Side chain swaps in a minibinder for a DUF302 domain-containing protein

The target was a DUF302 domain-containing protein.

Target sequence: MKYKLSEKILFDSVIFDPVNKTFEILDGSIGVYRYEDIKRFAILNENARYRGKQAPFTALLPGSGLPAGIFSYPYMYVGIKVVLKDETILGIYVSKEKTMLNTDQYLHDRKIANEIGQIFQSILNDQATLKDPSC

Starting binder sequence: SEKALAIKIGKEILDEVKKNPNLSFQEAYSYAKKTAEKITKDKKLVFMILQAFNQFYDQYKEWKQNQ

In silico complex, binder last:
């Protein structure tokens, strides 16, 4: 048997497979992606008015000021932006429904996003060790 | 304007949060909410401050991770 039953790490919107070194996005940029292709990630909120109208989390690029219209619509999706080495941007929606600041749902979604982010960080840390074997 | 004030205060709160880099998101957010509520009784302004703070926090965390 090549895989153990409990080796995958399951969330509602993303599945990590540490044996095959892939992750599968189930909500957002649906697909199967390789650990080795990850350049960076971020936990972000996307204004809910953008969902379904453009690629996930593309409105929140690094180094910009605040996104336009931040104050005009109070609902958002909590999620993960993943940037691949070829600069492809992937989105993982953690929030199943649009949410507002100051709600238990928002804080719960942030907690789940932090858990997912810790796994992405561990993946990046492992890859950095392989690239710099000067240990 | 009210938007400009919310942005200014949200950034100032982030600057205080950065002084203690061991804070969790929930601790930082609780601090921001408490601080905004001490600054104003206007619930709309409190919410706008938190919107700005949340965006600055996420940008800061993304920036810090890429260091």
């Amino acid at each position: 048997m090549k895989y153990k039953l409990s080796e995958k790490i399951l969330f509602d919107s993303v599945i990590f497979d540490p044996v095959n070194k892939t992750f599968e996005i189930l909500d957002g940029s649906i697909g199967v992606y390789r650990y080795e292709d990850i350049k960076r990630f971020a936990i972000l909120n996307e204004n809910a008015r953008y969902r379904g109208k453009q690629a996930p989390f593309t409105a929140l690029l690094p180094g910009s000021g605040l996104p336009a219209g931040i104050f005009s619509y109070p609902y958002m999706y909590v999620g993960i932006k993943v940037v691949l080495k070829d600069e492809t941007i992937l989105g993982i929606y953690v929030s199943k429904e649009k949410t507002m600041l100051n709600t238990d749902q928002y804080l719960h979604d942030r907690k789940i996003a932090n858990e997912i982010g810790q796994i992405f960080q561990s993946i990046l840390n492992d890859q950095a060790t392989l690239k710099d074997p000067s240990c | 304007s009210e938007k400009a004030l919310a942005i200014k205060i949200g950034k100032e709160i982030l600057d205080e949060v950065k002084k203690n880099p061991n804070l969790s998101f929930q601790e930082a957010y609780s601090y921001a909410k408490k601080t905004a509520e001490k600054i104003t009784k206007d619930k709309k302004l409190v919410f706008m401050i938190l919107q700005a703070f949340n965006q600055f926090y996420d940008q800061y965390k993304e920036w810090k991770q890429n260091q």

Nothing was measured in a lab: every structure and outcome here was a computer prediction.

The first step, p.Leu50Phe, reduced predicted engagement with the target. Leu50, in the binder's third helix, had only grazed the target's loop residues Leu101 and Asn102. The phenylalanine variant could not be placed reliably on the target, so crowding by the larger ring was only a guess. The starting sequence remained the working design.

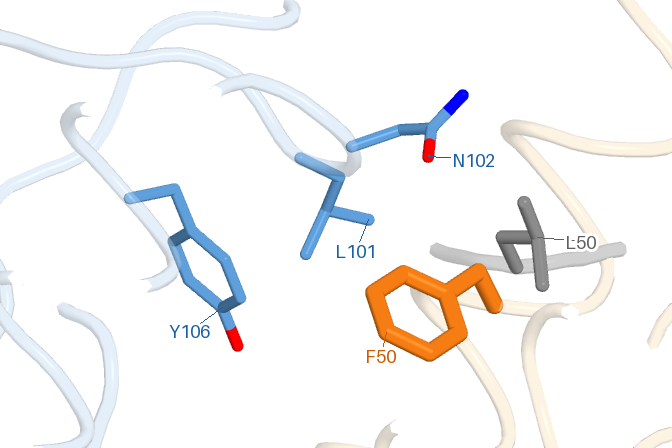
The p.Leu50Phe swap, with the old side chain in gray, the new one in orange, and target residues Leu101, Asn102 and Tyr106 in blue. In every panel, a dashed line is a polar contact in that particular model; a bond that most other predictions lack is treated as absent in the text.

According to the prediction, p.Leu50Ser made the binder far worse at holding the target, and it was dropped. Small, polar serine also left the binding geometry uncertain. Since both a larger and a smaller residue fared worse, leucine's size and greasiness may have mattered more than its light contacts suggested, perhaps by supporting the helix.

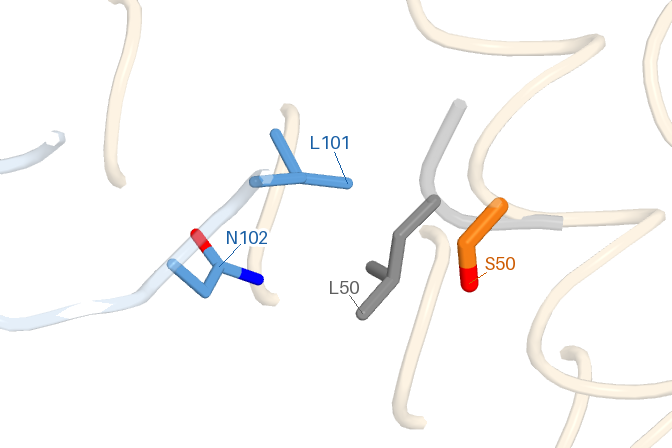
The p.Leu50Ser swap beside target residues Leu101 and Asn102.

Variant p.Gln26Leu, in the binder's second helix, was predicted to preserve affinity. Glutamine had brushed Leu107 and Lys111 on a target helix, and leucine brushed only Leu107. Neither made a substantial contact, and the working design kept its glutamine.

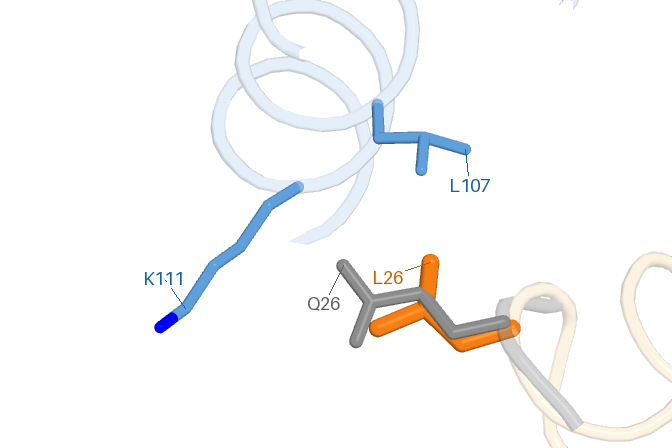
The p.Gln26Leu swap with target residues Leu107 and Lys111.

Next came p.Gln55Ala, and computed affinity held about level. The binder's Gln55 had rested against target loop residues Leu66 and Ile70, whereas alanine just reached Pro67 and Ile70. Binder Ala52 also lost its contact with target Phe71, and binder Asp58 its hydrogen bond to target Asn45. These contacts seemed dispensable, but the swap brought no gain and was not kept.

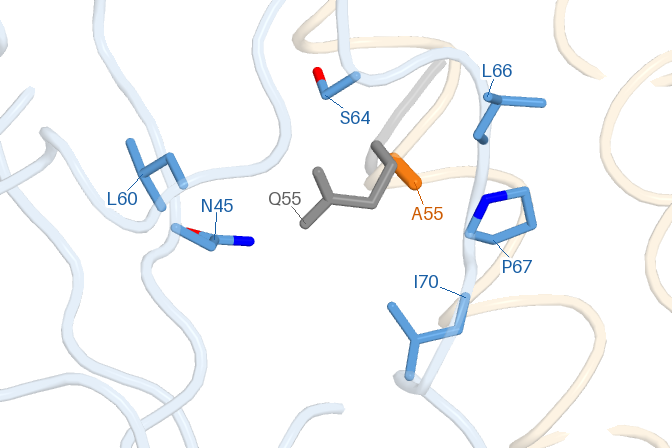
The p.Gln55Ala swap near target residues Leu66, Pro67 and Ile70.

The effect of p.Tyr29Phe was to improve predicted engagement. In the binder's second helix, Tyr29 had lain against target Leu101, Tyr106 and Leu107 while hydrogen bonding to the backbone and side chain of Asn102. Phenylalanine gave up those bonds and settled against the target's Leu101, Asn102 and Leu107. A plain ring may have suited this leucine-lined patch better than one bearing a hydroxyl, and it joined the working design.

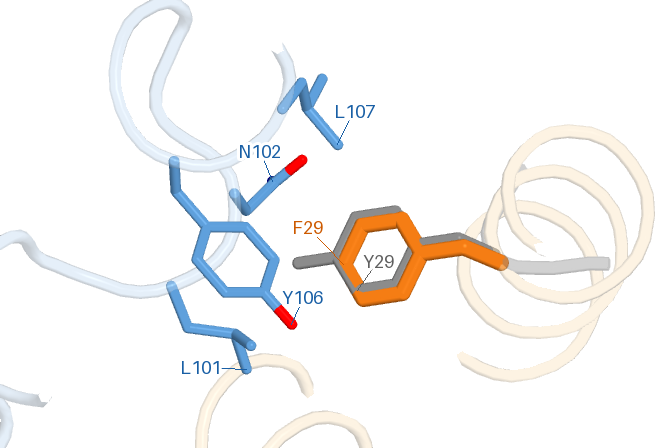
The p.Tyr29Phe swap among target residues Leu101, Asn102, Tyr106 and Leu107.

By the prediction, p.Lys3Glu left the binder worse at holding the target, so lysine stayed. Both side chains leaned on target Phe71 from the binder's first helix, and binder Gln65 even gained a hydrogen bond to the backbone of target Phe41. The contacts did not explain the cost of reversing this charge.

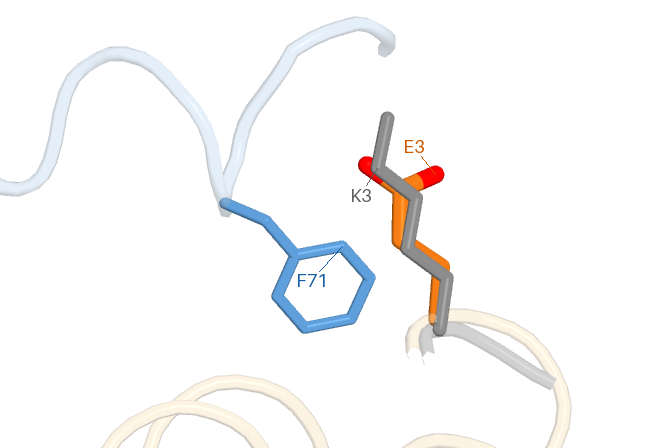
The p.Lys3Glu swap next to target residue Phe71.

Variant p.Phe56Trp/p.Asp58Leu/p.Asn66Asp was predicted to lower affinity sharply and was discarded. In the working design, Phe56 had touched target Leu66, and Asn66 had hydrogen bonded to target Arg40. Binder Asp58 had met target Leu44, hydrogen bonded to Asn45 and formed a salt bridge with Arg110. The variant had no dependable placement. Removing that bridge's negative charge was a plausible cause, but the three swaps could not be judged separately.

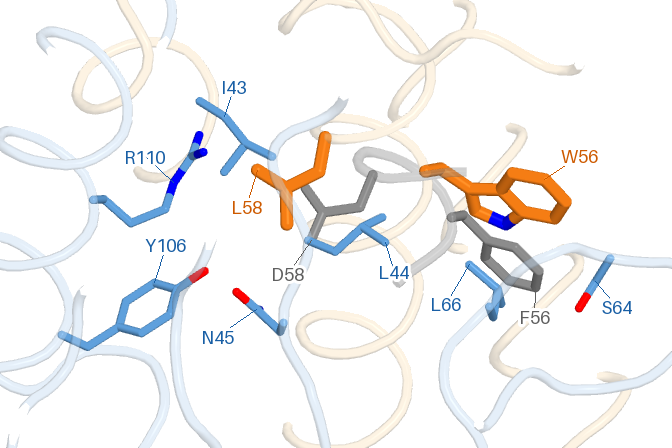
The p.Phe56Trp and p.Asp58Leu swaps with target residues including Leu44, Asn45, Leu66 and Arg110.

With p.Asn54Thr, computed affinity improved, and the swap was kept. Asparagine, in the binder's third helix, had contacted target Leu101 and hydrogen bonded to Tyr106, while threonine retained only the Leu101 contact. Binder Asp58 gained contact with target Ile43 but lost its hydrogen bonds to Asn45. Binder Gln65 gained a bond to the backbone of target Phe41, and binder Asn66 lost its bond to target Arg40. No single contact explained the gain, which may have reflected a resettling of the helix.

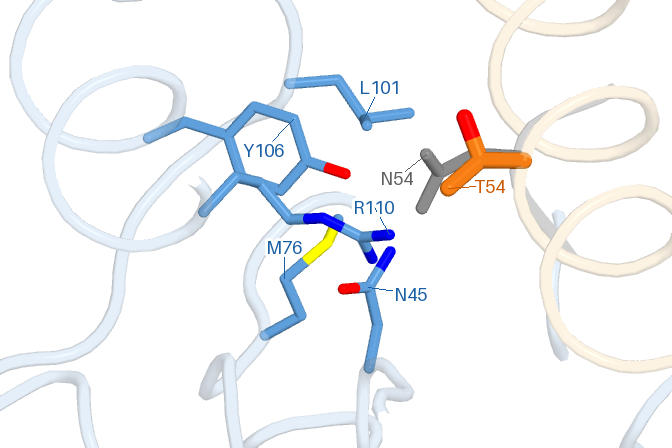
The p.Asn54Thr swap near target residues Asn45, Leu101, Tyr106 and Arg110.

Predicted engagement fell steeply with p.Phe25Tyr/p.Leu50Glu/p.Thr54Arg, and the set was left behind. Binder Phe25 had rested on target Tyr106 and Arg110, while binder Thr54 and, more faintly, Leu50 had touched target Leu101. No trustworthy complex emerged for the variant. Two new charges near that hydrophobic leucine may have been costly, though this step did not isolate them.

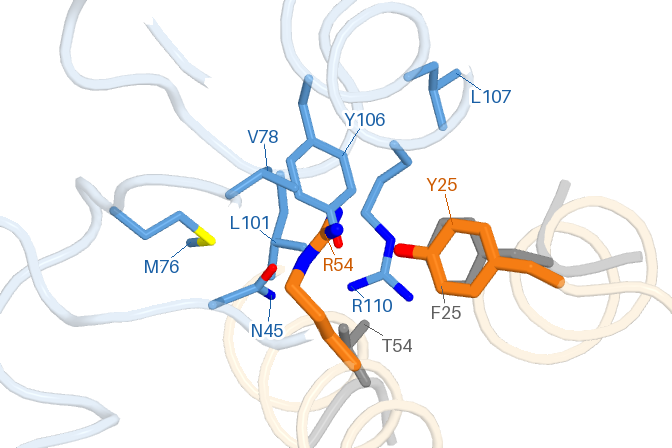
The p.Phe25Tyr and p.Thr54Arg swaps, laid onto the earlier design's pose, with target residues including Leu101, Tyr106 and Arg110.

On its own, p.Phe25Tyr was predicted to make the binder better at holding the target, and it was carried forward. The ring, in the second helix, still lay against target Tyr106 and Arg110, and its new hydroxyl hydrogen bonded to Tyr106. That bond probably outweighed the contacts lost between binder Thr54 and target Leu101 and between binder Asp58 and target Ile43. The result also pointed to the other swaps as the likely trouble in the previous step.

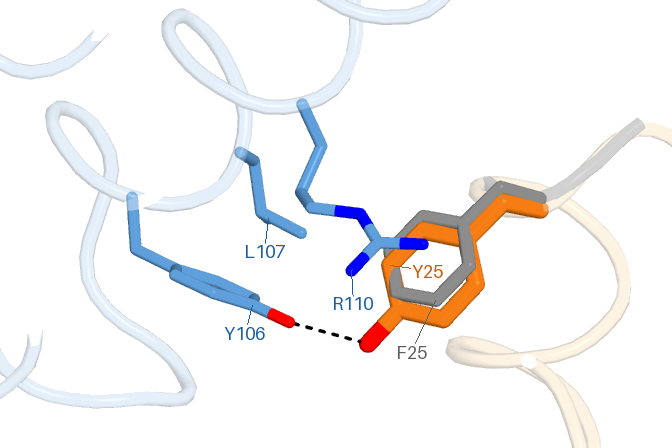
The p.Phe25Tyr swap beside target residues Tyr106, Leu107 and Arg110.

Variant p.Tyr25Leu came out as strongly affinity-lowering in the prediction, so tyrosine stayed. Leucine offered neither the flat ring that had met target Tyr106 and Arg110 nor the hydroxyl, and the binder's position became uncertain. Hydrophobicity alone was apparently not enough here.

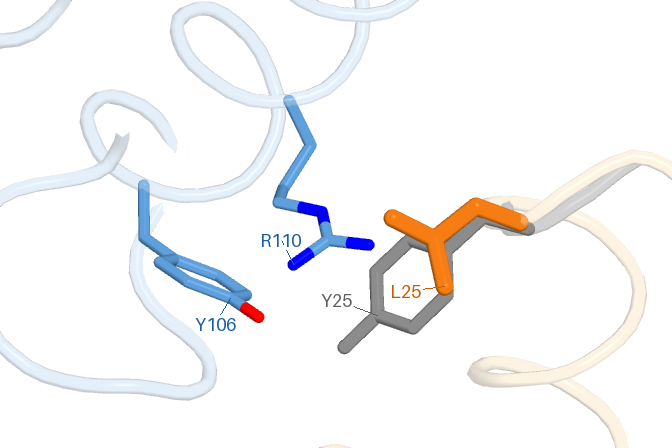
The p.Tyr25Leu swap, laid onto the earlier design's pose, with target residues Tyr106 and Arg110.

The next step was p.Ala52Leu/p.Glu62Asp/p.Asn66Tyr, and computed affinity worsened greatly. Binder Ala52 had sat against target Phe71, binder Glu62 had touched target Ala42 and formed a salt bridge with Lys81, and binder Asn66 had skimmed target Arg40. The variant's contacts could not be trusted. Added bulk or a shorter acid could each have been responsible, and none of the three swaps was kept.

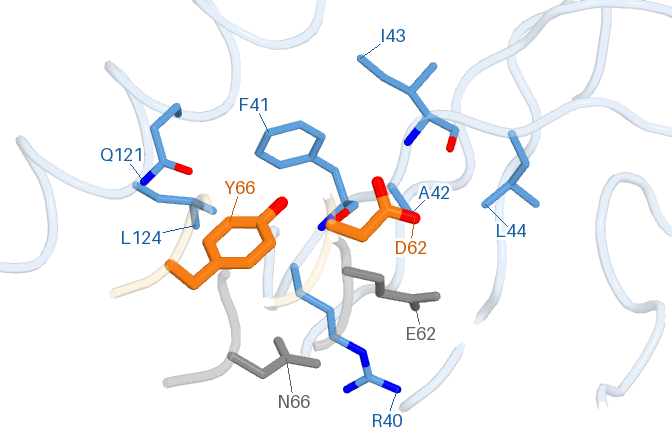
The p.Glu62Asp and p.Asn66Tyr swaps, laid onto the earlier design's pose, near target residues Arg40, Phe41 and Ala42.

Tried on the current working design, p.Gln26Leu improved predicted engagement and was adopted. Glutamine had again only brushed target Leu107 and Lys111, but this time leucine made a full hydrophobic contact with Leu107. The binder had changed at positions 25, 29 and 54 since the earlier, neutral attempt, which may have brought the two leucines into a better fit.

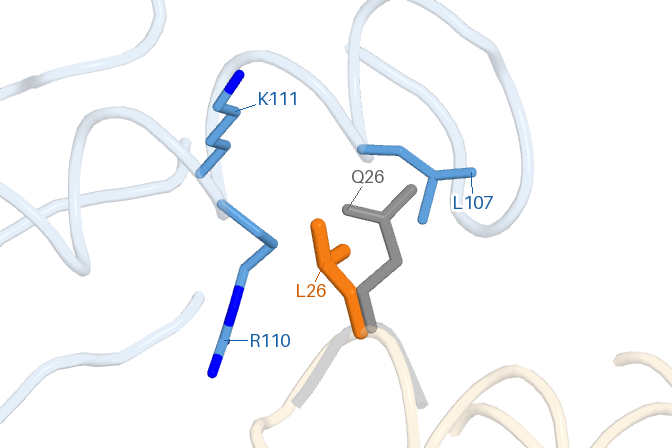
The p.Gln26Leu swap with target residues Leu107, Arg110 and Lys111.

According to the prediction, p.Leu26Glu weakened the binder's hold, and leucine remained. Glutamate might have been expected to pair with the target's positively charged Arg110 or Lys111, but it only grazed them and Leu107. Nearby opposite charges seemed a poor substitute for direct hydrophobic contact.

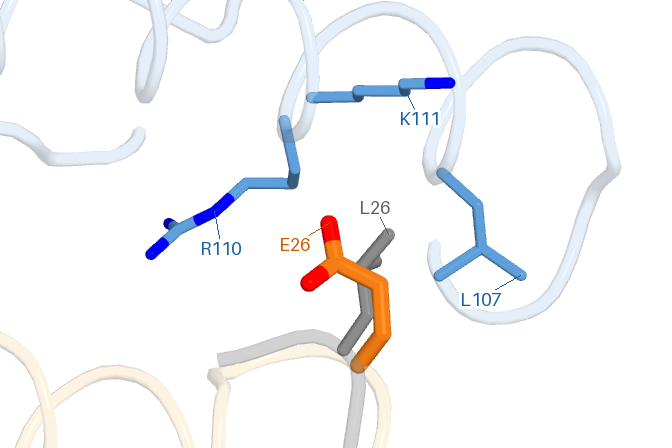
The p.Leu26Glu swap with target residues Leu107, Arg110 and Lys111.

Variant p.Phe29Leu was predicted to cut affinity heavily and was set aside. Phenylalanine had spanned target Leu101, Asn102 and Leu107, whereas leucine held only Asn102. Binder Lys33 also lost its contact with target Asn102, although binder Thr54 regained one with target Leu101. The ring's breadth was probably needed to reach both target leucines.

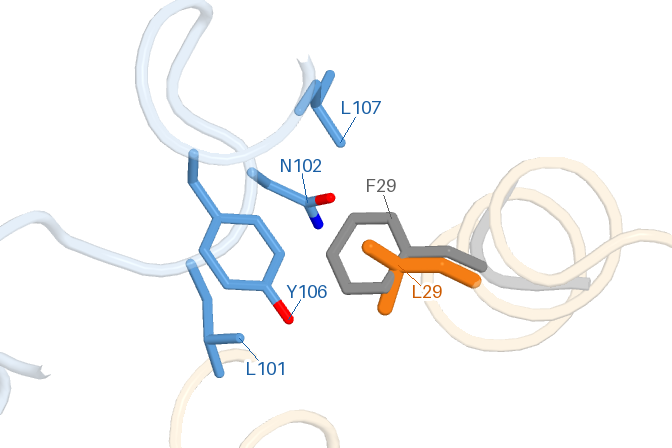
The p.Phe29Leu swap among target residues Leu101, Asn102, Tyr106 and Leu107.

Then came p.Thr54Val, and computed affinity was far worse, so threonine stayed. It had lightly touched target Asn45, Leu101, Tyr106 and Arg110, while the similarly shaped valine pressed against Leu101. That closer contact did not explain the loss. With asparagine tolerated and threonine preferred, these partly polar surroundings may have favored a small, neutral polar side chain.

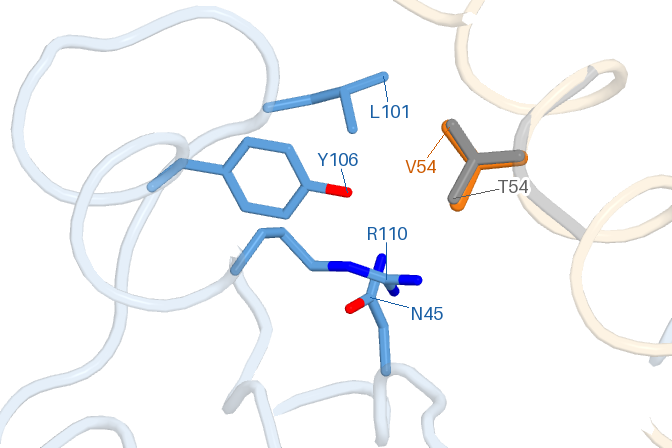
The p.Thr54Val swap near target residues Asn45, Leu101, Tyr106 and Arg110.

Predicted engagement with p.Phe47Ile was comparable to that of the working design. In the binder's third helix, Phe47 had covered target loop residues Pro74, Met100 and Leu101, while isoleucine merely skimmed Leu101 and Asn102. Binder Ala6 also lost contact with target Phe71. The contacts did not show why this cost so little, and phenylalanine was retained.

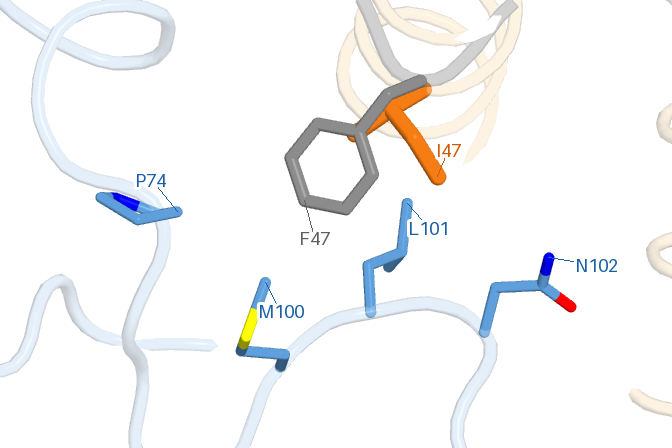
The p.Phe47Ile swap with target residues Pro74, Met100, Leu101 and Asn102.

By the prediction, p.Phe56Leu/p.Gln65Met/p.Asn66Glu made the binder better at holding the target, and all three swaps were kept. Binder Leu56 preserved phenylalanine's contact with target Leu66. Near the end of the third helix, Met65 gave up glutamine's hydrogen bond to the backbone of target Phe41 and lay against both Arg40 and Phe41. Binder Glu66 touched target Arg40, as asparagine had, and added a salt bridge to it, while binder Leu26 gained contact with target Lys111. The new charge pair was an appealing explanation, but the gain belonged to the group.

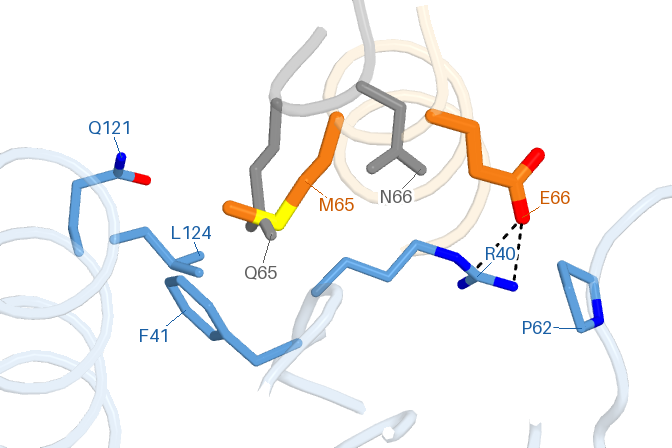
The p.Gln65Met and p.Asn66Glu swaps with target residues including Arg40, Phe41 and Pro62.

That step produced the best design overall, p.Phe25Tyr/p.Gln26Leu/p.Tyr29Phe/p.Asn54Thr/p.Phe56Leu/p.Gln65Met/p.Asn66Glu. Its interface was modelled with confidence, and its predicted engagement was far better than the starting binder's.

Final binder sequence: SEKALAIKIGKEILDEVKKNPNLSYLEAFSYAKKTAEKITKDKKLVFMILQAFTQLYDQYKEWKMEQ

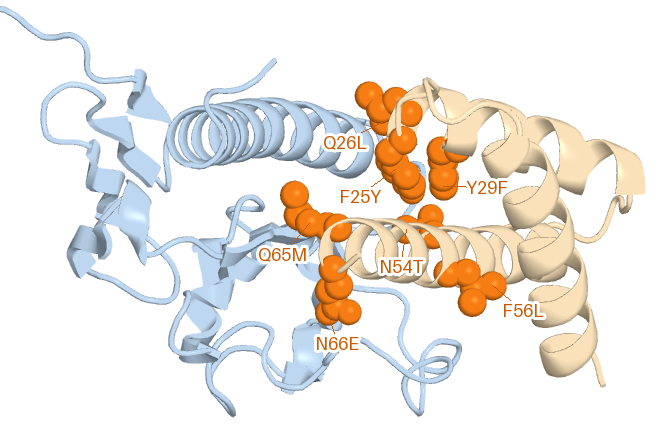
The whole final complex, with the target in pale blue, the binder in pale orange and the side chains that differ from the start as orange spheres.

Against the target's surface from Leu101 to Lys111, the predictions favored a cluster on the binder's second helix: a hydrogen-bonding tyrosine at 25, a hydrophobic leucine at 26 and a plain phenylalanine ring at 29. On the third helix, they favored leucine at 50 and a small, polar threonine at 54, light as those contacts were. Each of these preferences was supported by single swaps.

Elsewhere, the favored design surrounded the target's loop residues Leu66, Ile70 and Phe71 with binder Lys3, Ala6, Ile7, Met48, Gln51, Ala52, Gln55 and Leu56, mostly through close packing. It also met the target's positive charges with acids, pairing binder Asp58 with Arg110, binder Glu62 with Arg40 and Lys81, and binder Glu66 with Arg40, while binder Met65 covered target Arg40 and Phe41. Those four binder positions were changed only in groups, so their individual worth was less certain.

The predictions tolerated smaller side chains at binder positions 47 and 55. They argued against trading either ring at 25 or 29 for leucine, placing glutamate at 3 or 26, putting phenylalanine or serine at 50, and replacing the threonine hydroxyl at 54 with a methyl group.